# Redesigning a Minibinder Against a MYND-Type Domain-Containing Protein

The target was a MYND-type domain-containing protein from Agaricomycetes.

Target sequence: MNTDFIVNPDAGFANATMTGSSLHNQGYAFEAHGDFAKAEAAYLRAIDVKERGFGPGNTSTAVSQNALGELYIKMDKLSEAEEMLLRALKIRNEIGPQFDAAVTRENLGHLYEKQGDLLKAKDIRLQGASKGAMACGNFYCPKQCPKQIFKRTDLQNCGRCRAVFYCCKPCQAADWKARHKKFCKPKDELKKDATVPEKGK

Starting binder sequence: MRKRYARKRLLLPSGDVLEIYLVPYIGYRGKPVVDVSARLKLKNKKKPKKEIKKLIKEVKKEMKKLVKEVVDGDPSDVTEFIKIE

Every structure and every binding outcome described here was computed from modelled complexes of target and binder; none was measured.

## Strand 2, strand 3 and the C-terminal strand

Tyr5→Asp/Tyr28→Phe/Glu80→Ser/Glu85→Met: predicted to be a far worse binder than the starting design, which was kept. Before the change, binder Tyr5 rested against target Met18, Tyr28 against target Phe99, and the backbone of Glu80 hydrogen-bonded to target Thr59, while Glu85 sat near the like-charged Asp10 of the target. The mutant had no reliably modelled interface to compare. A charged Asp beside Met18 may have been one cost, but the four mutations were not separated.

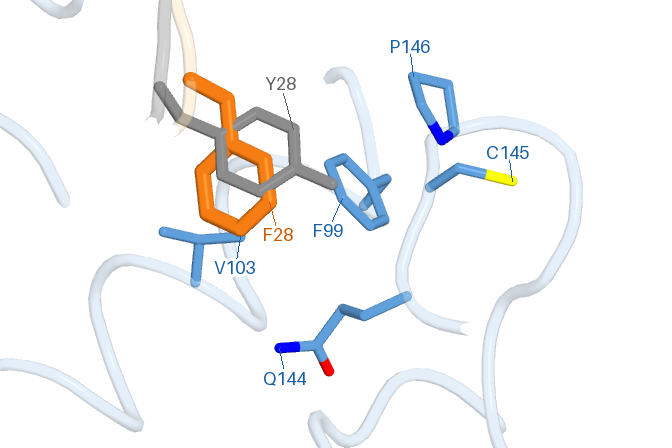
Tyr28→Phe, with the old side chain in gray, the new one in orange and target residues Phe99, Val103, Gln144, Cys145 and Pro146 in blue. The close-ups each come from a single predicted structure, whose polar contacts are dashed; some don't hold up in repeat predictions, and the text doesn't count them.

Predicted affinity after Ile26→Pro/Tyr28→Arg/Val78→Ile/Phe81→Ser stood far below that of the best design so far, still the starting one, and the mutant was dropped. Ile26 had hydrogen-bonded through its backbone to target His24 and Asn25 and touched target Tyr28; binder Tyr28 had covered Phe99; Phe81 had lain against Phe54 and Asn58; Val78 had no lasting contact. The new contacts could not be placed with confidence. Losing two aromatic side chains at once probably hurt, though the group cannot be divided.

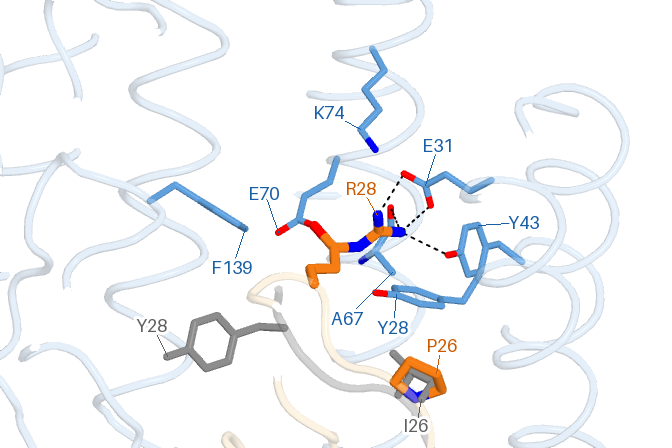
Tyr28→Arg and Ile26→Pro, drawn with target residues Tyr28, Glu31, Tyr43, Ala67, Glu70, Lys74 and Phe139.

In our computational screen, Ser37→Glu/Glu80→Lys/Phe81→Trp was predicted to weaken binding greatly, so the starting design again stood. Ser37 had sat against target Thr17 and Phe54, next to the Phe81 contact with Phe54 and Asn58. Trp81 kept an aromatic ring, so loss of aromaticity there cannot be the explanation; a charged Glu37 near Phe54 is one possibility. The modelled pose was too uncertain to show what replaced the old contacts.

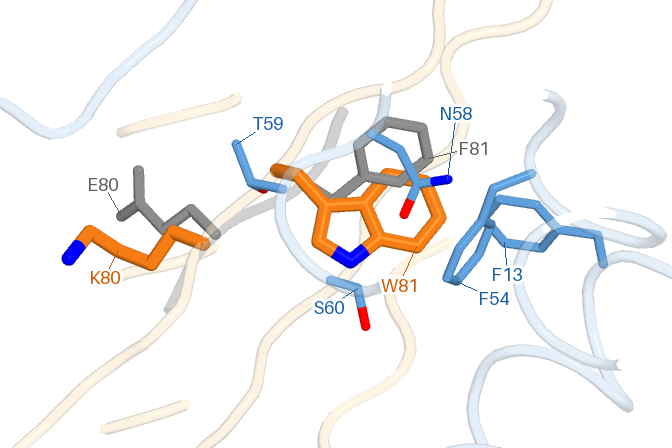
Phe81→Trp and Glu80→Lys, with the variant laid onto the earlier design's pose beside target residues Phe13, Phe54, Asn58, Thr59 and Ser60.

## The strand 3 face and the N-terminal edge

The binder bearing Tyr21→Met/Ala38→Met/Arg39→Tyr/Ser76→Gln was predicted to engage the target less tightly than the best design so far, and was set aside. In the starting design, Tyr21 spread over target Phe13, Ala14, Thr17 and Met18, and Arg39 formed a salt bridge with target Asp10 while touching Phe13. Ala38 only grazed Phe13, and Ser76 had no steady partner. Tyr39 could not have kept the charge pairing with Asp10, which may be part of the loss; the model gave no dependable view of the new interface.

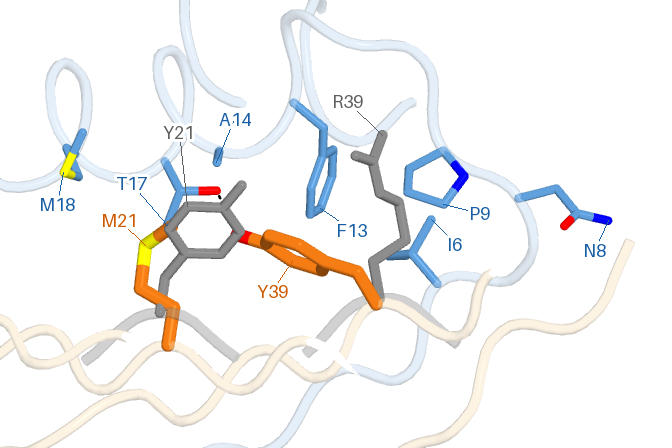
Arg39→Tyr and Tyr21→Met, drawn with target residues Ile6, Asn8, Pro9, Phe13, Ala14, Thr17 and Met18.

The thing to know about Arg7→Ser/Lys8→Gln/Gly30→Trp is that it was predicted to weaken the interaction with the target; the starting design remained the best. Arg7 and Lys8 had merely brushed target Thr3, and Gly30 had brushed target Tyr28. Such faint contacts do not account for the result, and the mutant's own contacts were not resolved. The large increase in size at position 30 might have mattered, but this was not tested alone.

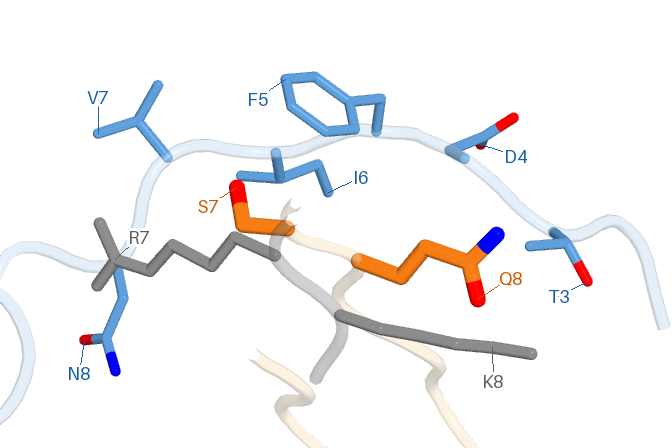
Arg7→Ser and Lys8→Gln, drawn with target residues Thr3, Asp4, Phe5, Ile6, Val7 and Asn8.

## The C-terminal strand beside the target's N-terminal segment

Comment attached to Glu80→Tyr/Phe81→Tyr/Ile84→Val: predicted to help binding. This mutant became the best design so far. Tyr80 exchanged the backbone hydrogen bond to Thr59 for backbone pairing with target Asp4 and Ile6, and its side chain lay against Asp4 and Phe5. Tyr81 kept Phe54, gave up Asn58 and reached Ile6, Pro9 and Phe13. Val84 gained a backbone hydrogen bond to Asn8, and binder Lys64 and Ile82 now met Phe5. An aromatic ring at position 80 plausibly suits the greasy surface of Phe5, although the three mutations share the credit.

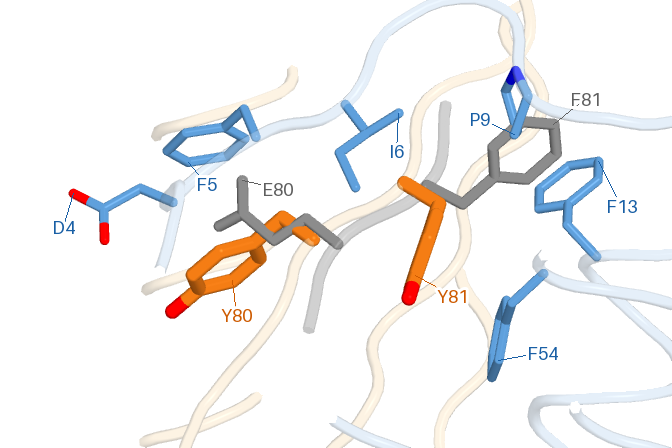
Phe81→Tyr and Glu80→Tyr, with the old binder laid onto the new pose beside target residues Asp4, Phe5, Ile6, Pro9, Phe13 and Phe54.

Tyr25→Phe/Ile26→Pro/Ser76→Met/Lys83→Glu: predicted to be a better binder, and carried forward as the new best. Phe25 lost the hydrogen bonds Tyr25 had made to target Lys50 and Ser60, yet still lay against Ser21, His24, Ser60 and Val63. Pro26 kept its backbone bond to His24 and touched His24, Asn25 and Tyr28. Glu83 stayed on Phe13 and added a side-chain hydrogen bond to the backbone of Ala14. Met76, where Ser had no steady contact, reached Phe99 and Pro146; this added nonpolar contact may have helped, but no single mutation was isolated.

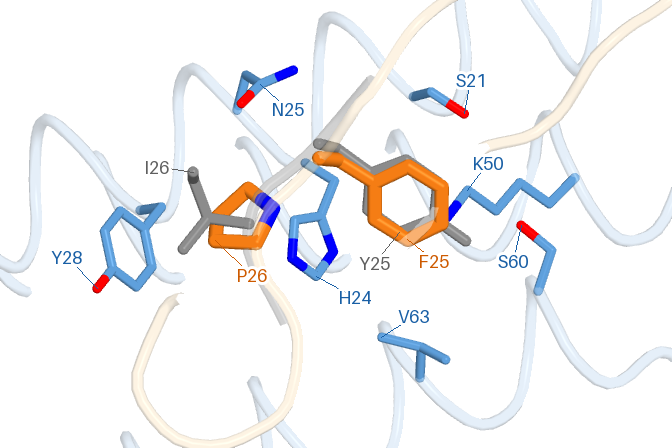
Tyr25→Phe and Ile26→Pro, drawn with target residues Ser21, His24, Asn25, Tyr28, Lys50, Ser60 and Val63.

## Position 25 and the strand around position 83

Predicted affinity after Phe25→Lys/Met76→Ser/Glu83→Ile/Val84→Ile stood far below that of the best design so far, which was unchanged. The mutations replaced Phe25 in its contact with Ser21, His24, Ser60 and Val63, Met76 on Phe99 and Pro146, Glu83 with its bond to the backbone of Ala14, and a Val84 that only skimmed Asn8 and Pro9. No trustworthy pose emerged. Lys25 would have brought a positive charge near target Lys50, a likely but unproven contributor.

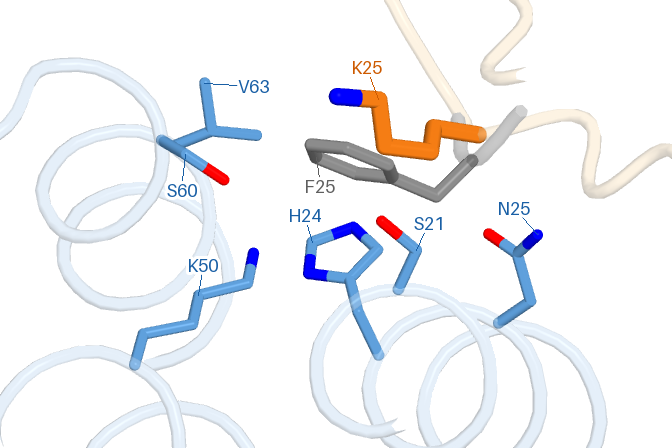
Phe25→Lys, drawn with target residues Ser21, His24, Asn25, Lys50, Ser60 and Val63.

In our computational screen, Tyr81→Asn/Glu83→His was predicted to weaken binding, and the mutant was not kept. Asn81 still touched Phe13 and Phe54 but lost Ile6 and the hydrogen bond to Asn58. His83 gave up the backbone of Ala14 and instead hydrogen-bonded through its side chain to the backbone of Asn8, Pro9 and Asp10. Those new bonds evidently did not compensate in the prediction; the smaller, non-aromatic Asn81 may be why.

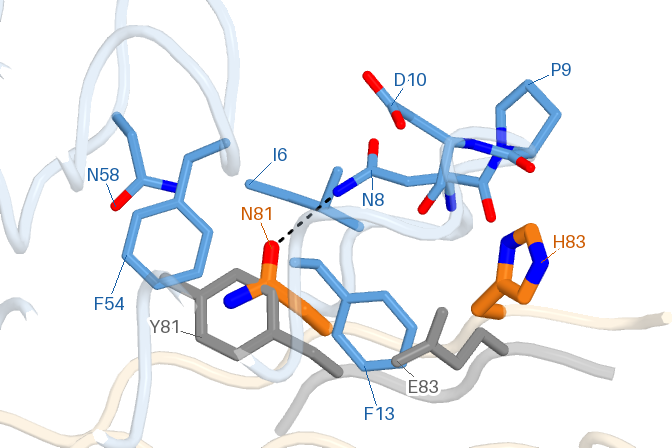
Glu83→His and Tyr81→Asn, drawn with target residues Ile6, Asn8, Pro9, Asp10, Phe13, Phe54 and Asn58.

## Strand 3, the central strand and Asp77

The binder bearing Ser37→Ile/Asp74→Gln/Asp77→Ser was predicted to engage the target far less tightly than the best design so far, which was retained. The side chain of Ser37 had hydrogen-bonded to Thr17 and to the backbone of Phe13; Ile37 only lay against Ala14 and Thr17. Asp77 had hydrogen-bonded to the backbone of Asn2, while Ser77 scarcely met that residue. Position 74 stayed a glancing contact with Lys147. Ile has no polar side-chain group to replace the bonds of Ser37, which may explain part of the drop.

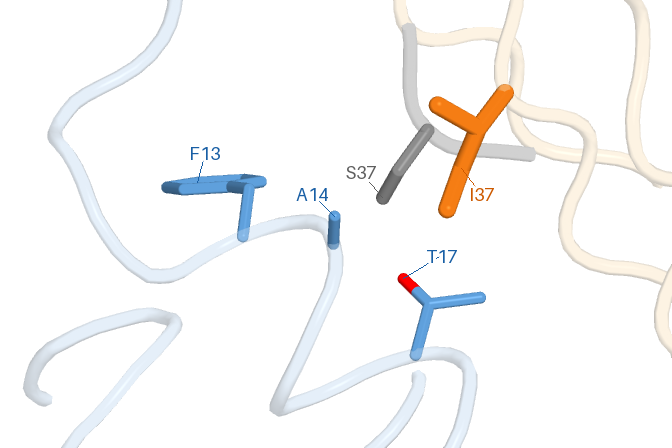
Ser37→Ile, drawn with target residues Phe13, Ala14 and Thr17.

The thing to know about Pro26→Phe/Tyr28→Leu/Asp77→Asn/Tyr80→Ser is that it was predicted to weaken the interaction with the target severely; the best design so far was untouched. Binder Tyr28 had by then lain against Phe99 and Val103 and hydrogen-bonded to Gln144, and Tyr80 had covered Thr3 and Phe5. Leu28 can offer neither an aromatic ring nor a side-chain hydrogen bond, a reasonable suspect among four mutations. The modelled interface was too unsettled to say more.

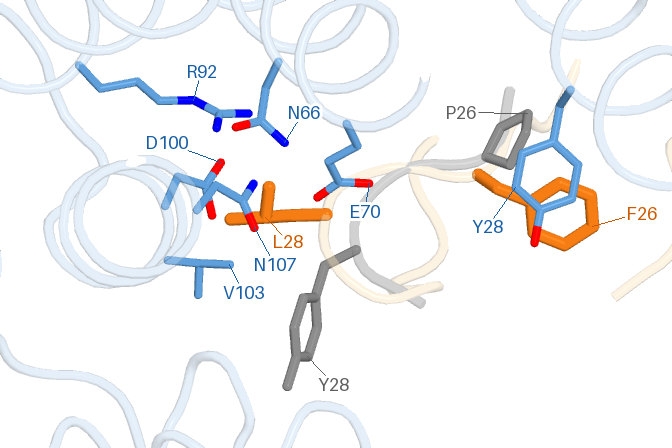
Tyr28→Leu and Pro26→Phe, drawn with target residues Tyr28, Asn66, Glu70, Arg92, Asp100, Val103 and Asn107.

Comment attached to Phe25→Leu/Pro26→Lys/Val78→Leu/Thr79→Val: predicted to hurt binding badly. The mutant was discarded. Val78 had paired backbone to backbone with Asn2, and Thr79 had only light contacts. Phe25 and Pro26 had together covered the target from Ser21 to Tyr28 and across to Val63. Lys26 put a charge where a compact nonpolar residue had sat, which may have been costly, but the new contacts were not defined and the mutations were not separated.

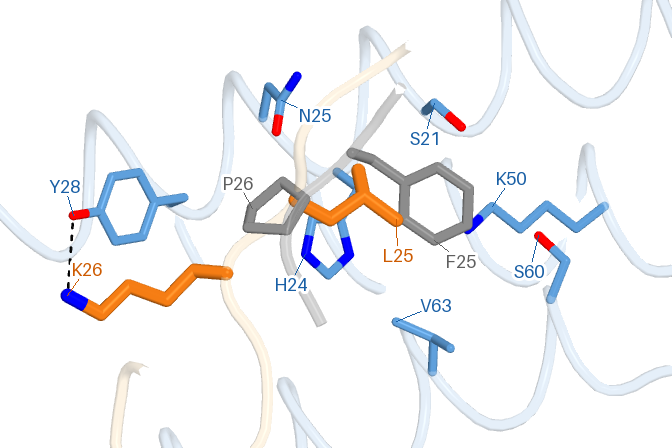
Phe25→Leu and Pro26→Lys, drawn with target residues Ser21, His24, Asn25, Tyr28, Lys50, Ser60 and Val63.

## The position 74 loop and the N-terminal loop

Asp74→Glu/Val84→Ile: predicted to make about no change in binding, so the best design so far was kept. Glu74 formed a salt bridge with Lys147, which Asp74 had only brushed. Ile84 made light contact with Val7 and Pro9, much as Val84 had with Asn8 and Pro9. Both mutations preserved the character of the side chain, charged in one case and nonpolar in the other, which fits the small effect.

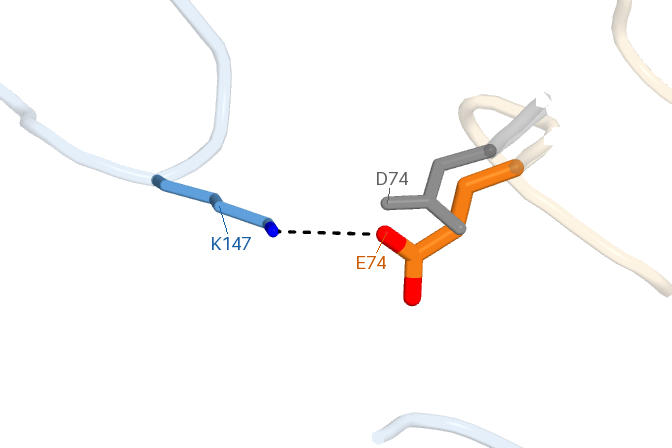
Asp74→Glu, drawn with target residue Lys147.

Predicted affinity after Tyr21→Val/Tyr28→Leu stood far below that of the best design so far, and neither mutation was kept. Tyr21 had rested against Ala14 and Met18, while binder Tyr28 had met Phe99, Val103 and Gln144. The replacements had no clearly modelled contacts. Both removed an aromatic ring and a hydroxyl group, a plausible source of the loss, though the pair does not show which position mattered more.

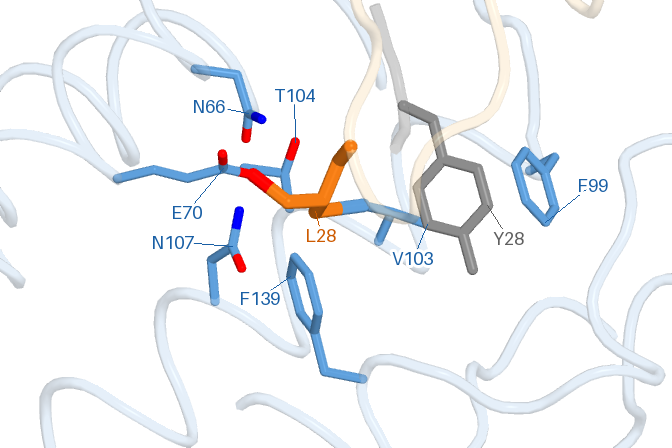
Tyr28→Leu, drawn with target residues Asn66, Glu70, Phe99, Val103, Thr104, Asn107 and Phe139.

In our computational screen, Lys3→Phe/Val23→Ala was predicted to strengthen binding, and the mutant became the best design so far. Phe3 just reached Asn25, where Lys3 had no steady contact. Ala23 kept Thr17 and Met18 but released Ser21. Binder Tyr5 now touched Ser21 and hydrogen-bonded through its side chain to the backbone of Ser21 and Ser22, while Asp35 lost its bond to Ser21. The smaller Ala23 may have made room for Tyr5, but the two mutations were not tested apart.

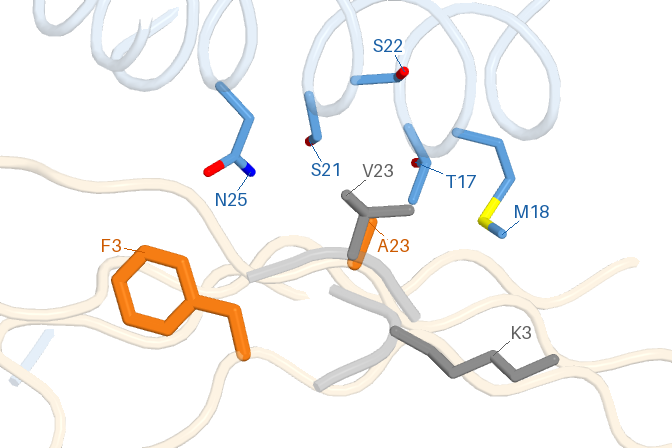
Val23→Ala and Lys3→Phe, drawn with target residues Thr17, Met18, Ser21, Ser22 and Asn25.

## Tyr28, its neighbors and the strand 4 acid

The binder bearing Phe3→Asn/Tyr28→Ser/Met63→Phe was predicted to engage the target far less tightly than the best design so far, and was rejected. Ser28 kept Val103 and hydrogen-bonded to Arg92, but lost Phe99 and Gln144. Asn3 and Phe63 made no steady contact, replacing residues that had made only faint ones. Binder Arg29 gained a salt bridge with Glu70 and lost Tyr140. Ser is probably too small to cover Phe99 as Tyr did.

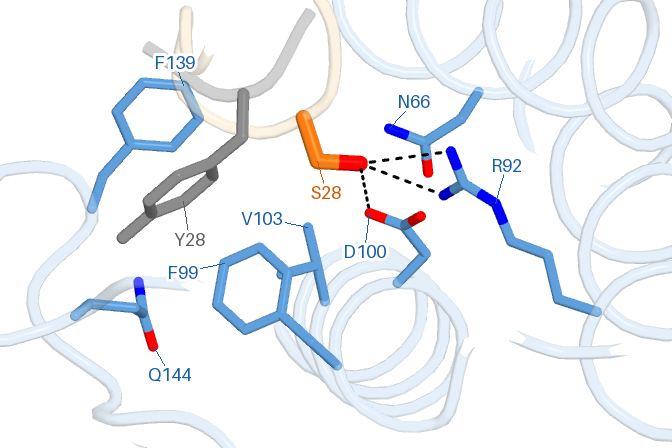
Tyr28→Ser, drawn with target residues Asn66, Arg92, Phe99, Asp100, Val103, Phe139 and Gln144.

The thing to know about Phe25→Glu/Pro26→Tyr/Asp77→Lys/Tyr81→Phe is that it was predicted to weaken the interaction with the target; the best design so far held. Glu25 formed a salt bridge with Lys50 but lost Ser60 and Val63, and Lys77 paired with Asp100 but lost Asn2. Tyr26 still met Asn25 and Tyr28. Phe81 lost Ile6 and Asn58, and Tyr5 lost its contacts with Ser21 and Ser22. The new charge pairs apparently did not repay the lost contacts.

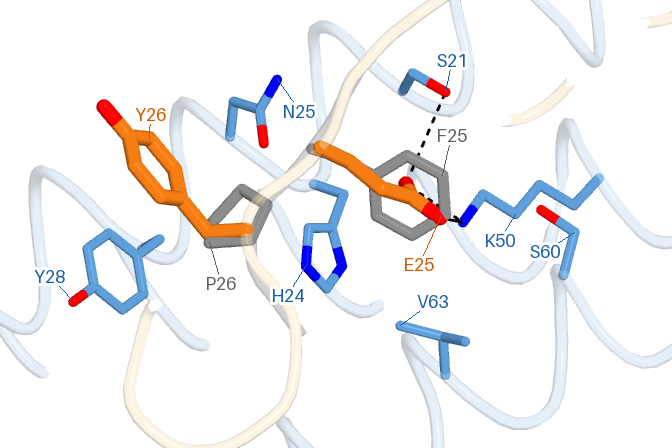
Phe25→Glu and Pro26→Tyr, drawn with target residues Ser21, His24, Asn25, Tyr28, Lys50, Ser60 and Val63.

Comment attached to Tyr5→Gln/Pro26→Leu/Asp77→Glu: predicted not to matter much for binding, and the best design so far was kept. Gln5 moved from Ser21, Ser22 and Asn25 to hydrogen-bond with the backbone of Met18. Leu26 kept Tyr28 and hydrogen-bonded through its backbone to His24 and Asn25. Glu77 held Asn2, added Pro97 and Thr59, and stayed near the like-charged Asp100. Tyr81 lost Asn58. Gains and losses may simply have balanced.

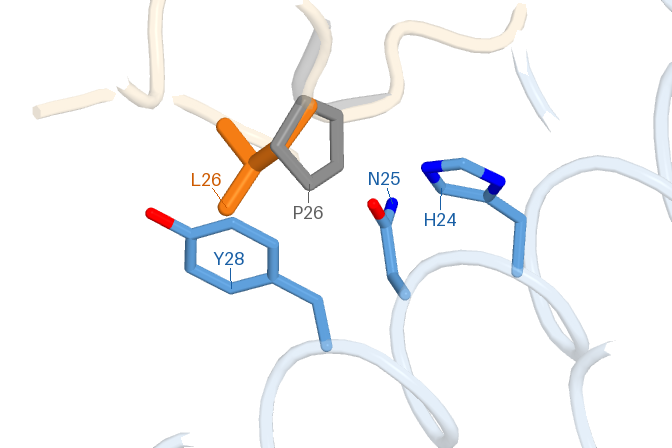
Pro26→Leu, drawn with target residues His24, Asn25 and Tyr28.

## The best design overall

The best design was the mutant that introduced Lys3→Phe/Val23→Ala on top of the mutations already carried forward at positions 25, 26, 76, 80, 81, 83 and 84. It was predicted to bind far better than the starting design.

Final binder sequence: MRFRYARKRLLLPSGDVLEIYLAPFPGYRGKPVVDVSARLKLKNKKKPKKEIKKLIKEVKKEMKKLVKEVVDGDPMDVTYYIEVE

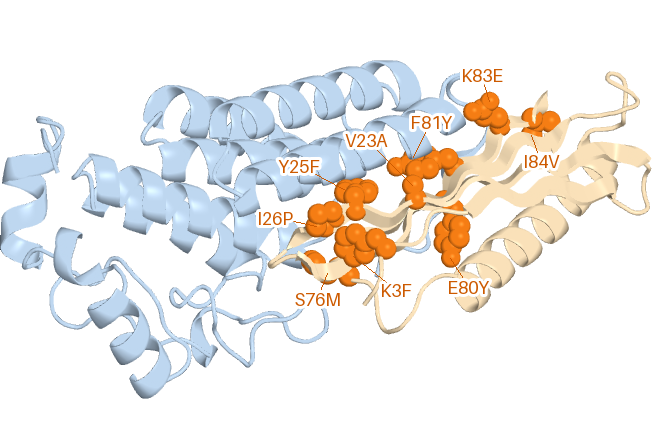
The whole final complex, with the target in pale blue, the binder in pale orange and the side chains that differ from the start as orange spheres.

## What this target wants from a binder

The predictions favor an aromatic core. Position 28 should stay Tyr, against Phe99 and Val103 and bonded to Gln144: Phe, Arg, Leu and Ser all appeared in far worse mutants, though never alone. Position 25 favors Phe over Lys, Leu or Glu, and positions 80 and 81 favor Tyr, which meets Phe5 at one and Ile6, Phe13, Phe54 and Asn58 at the other. Tyr21 also looks worth keeping.

Around that core, position 26 seems to want a nonpolar residue, Pro or Leu, rather than Lys; Phe and Tyr there appeared only in weaker groups. Position 77 favors an acid, Asp or Glu, near Asn2. Ser37 appears better than Glu or Ile, and Glu83 better than Ile or His. Position 5 tolerated Gln, whereas Asp came with a large predicted loss. Asp or Glu at 74, and Val or Ile at 84, seem interchangeable.

The predictions advise against placing charge in the nonpolar contacts or trading aromatic rings for small or aliphatic side chains. Because most mutations were made in groups, these preferences are best treated as hypotheses, to be tested one position at a time.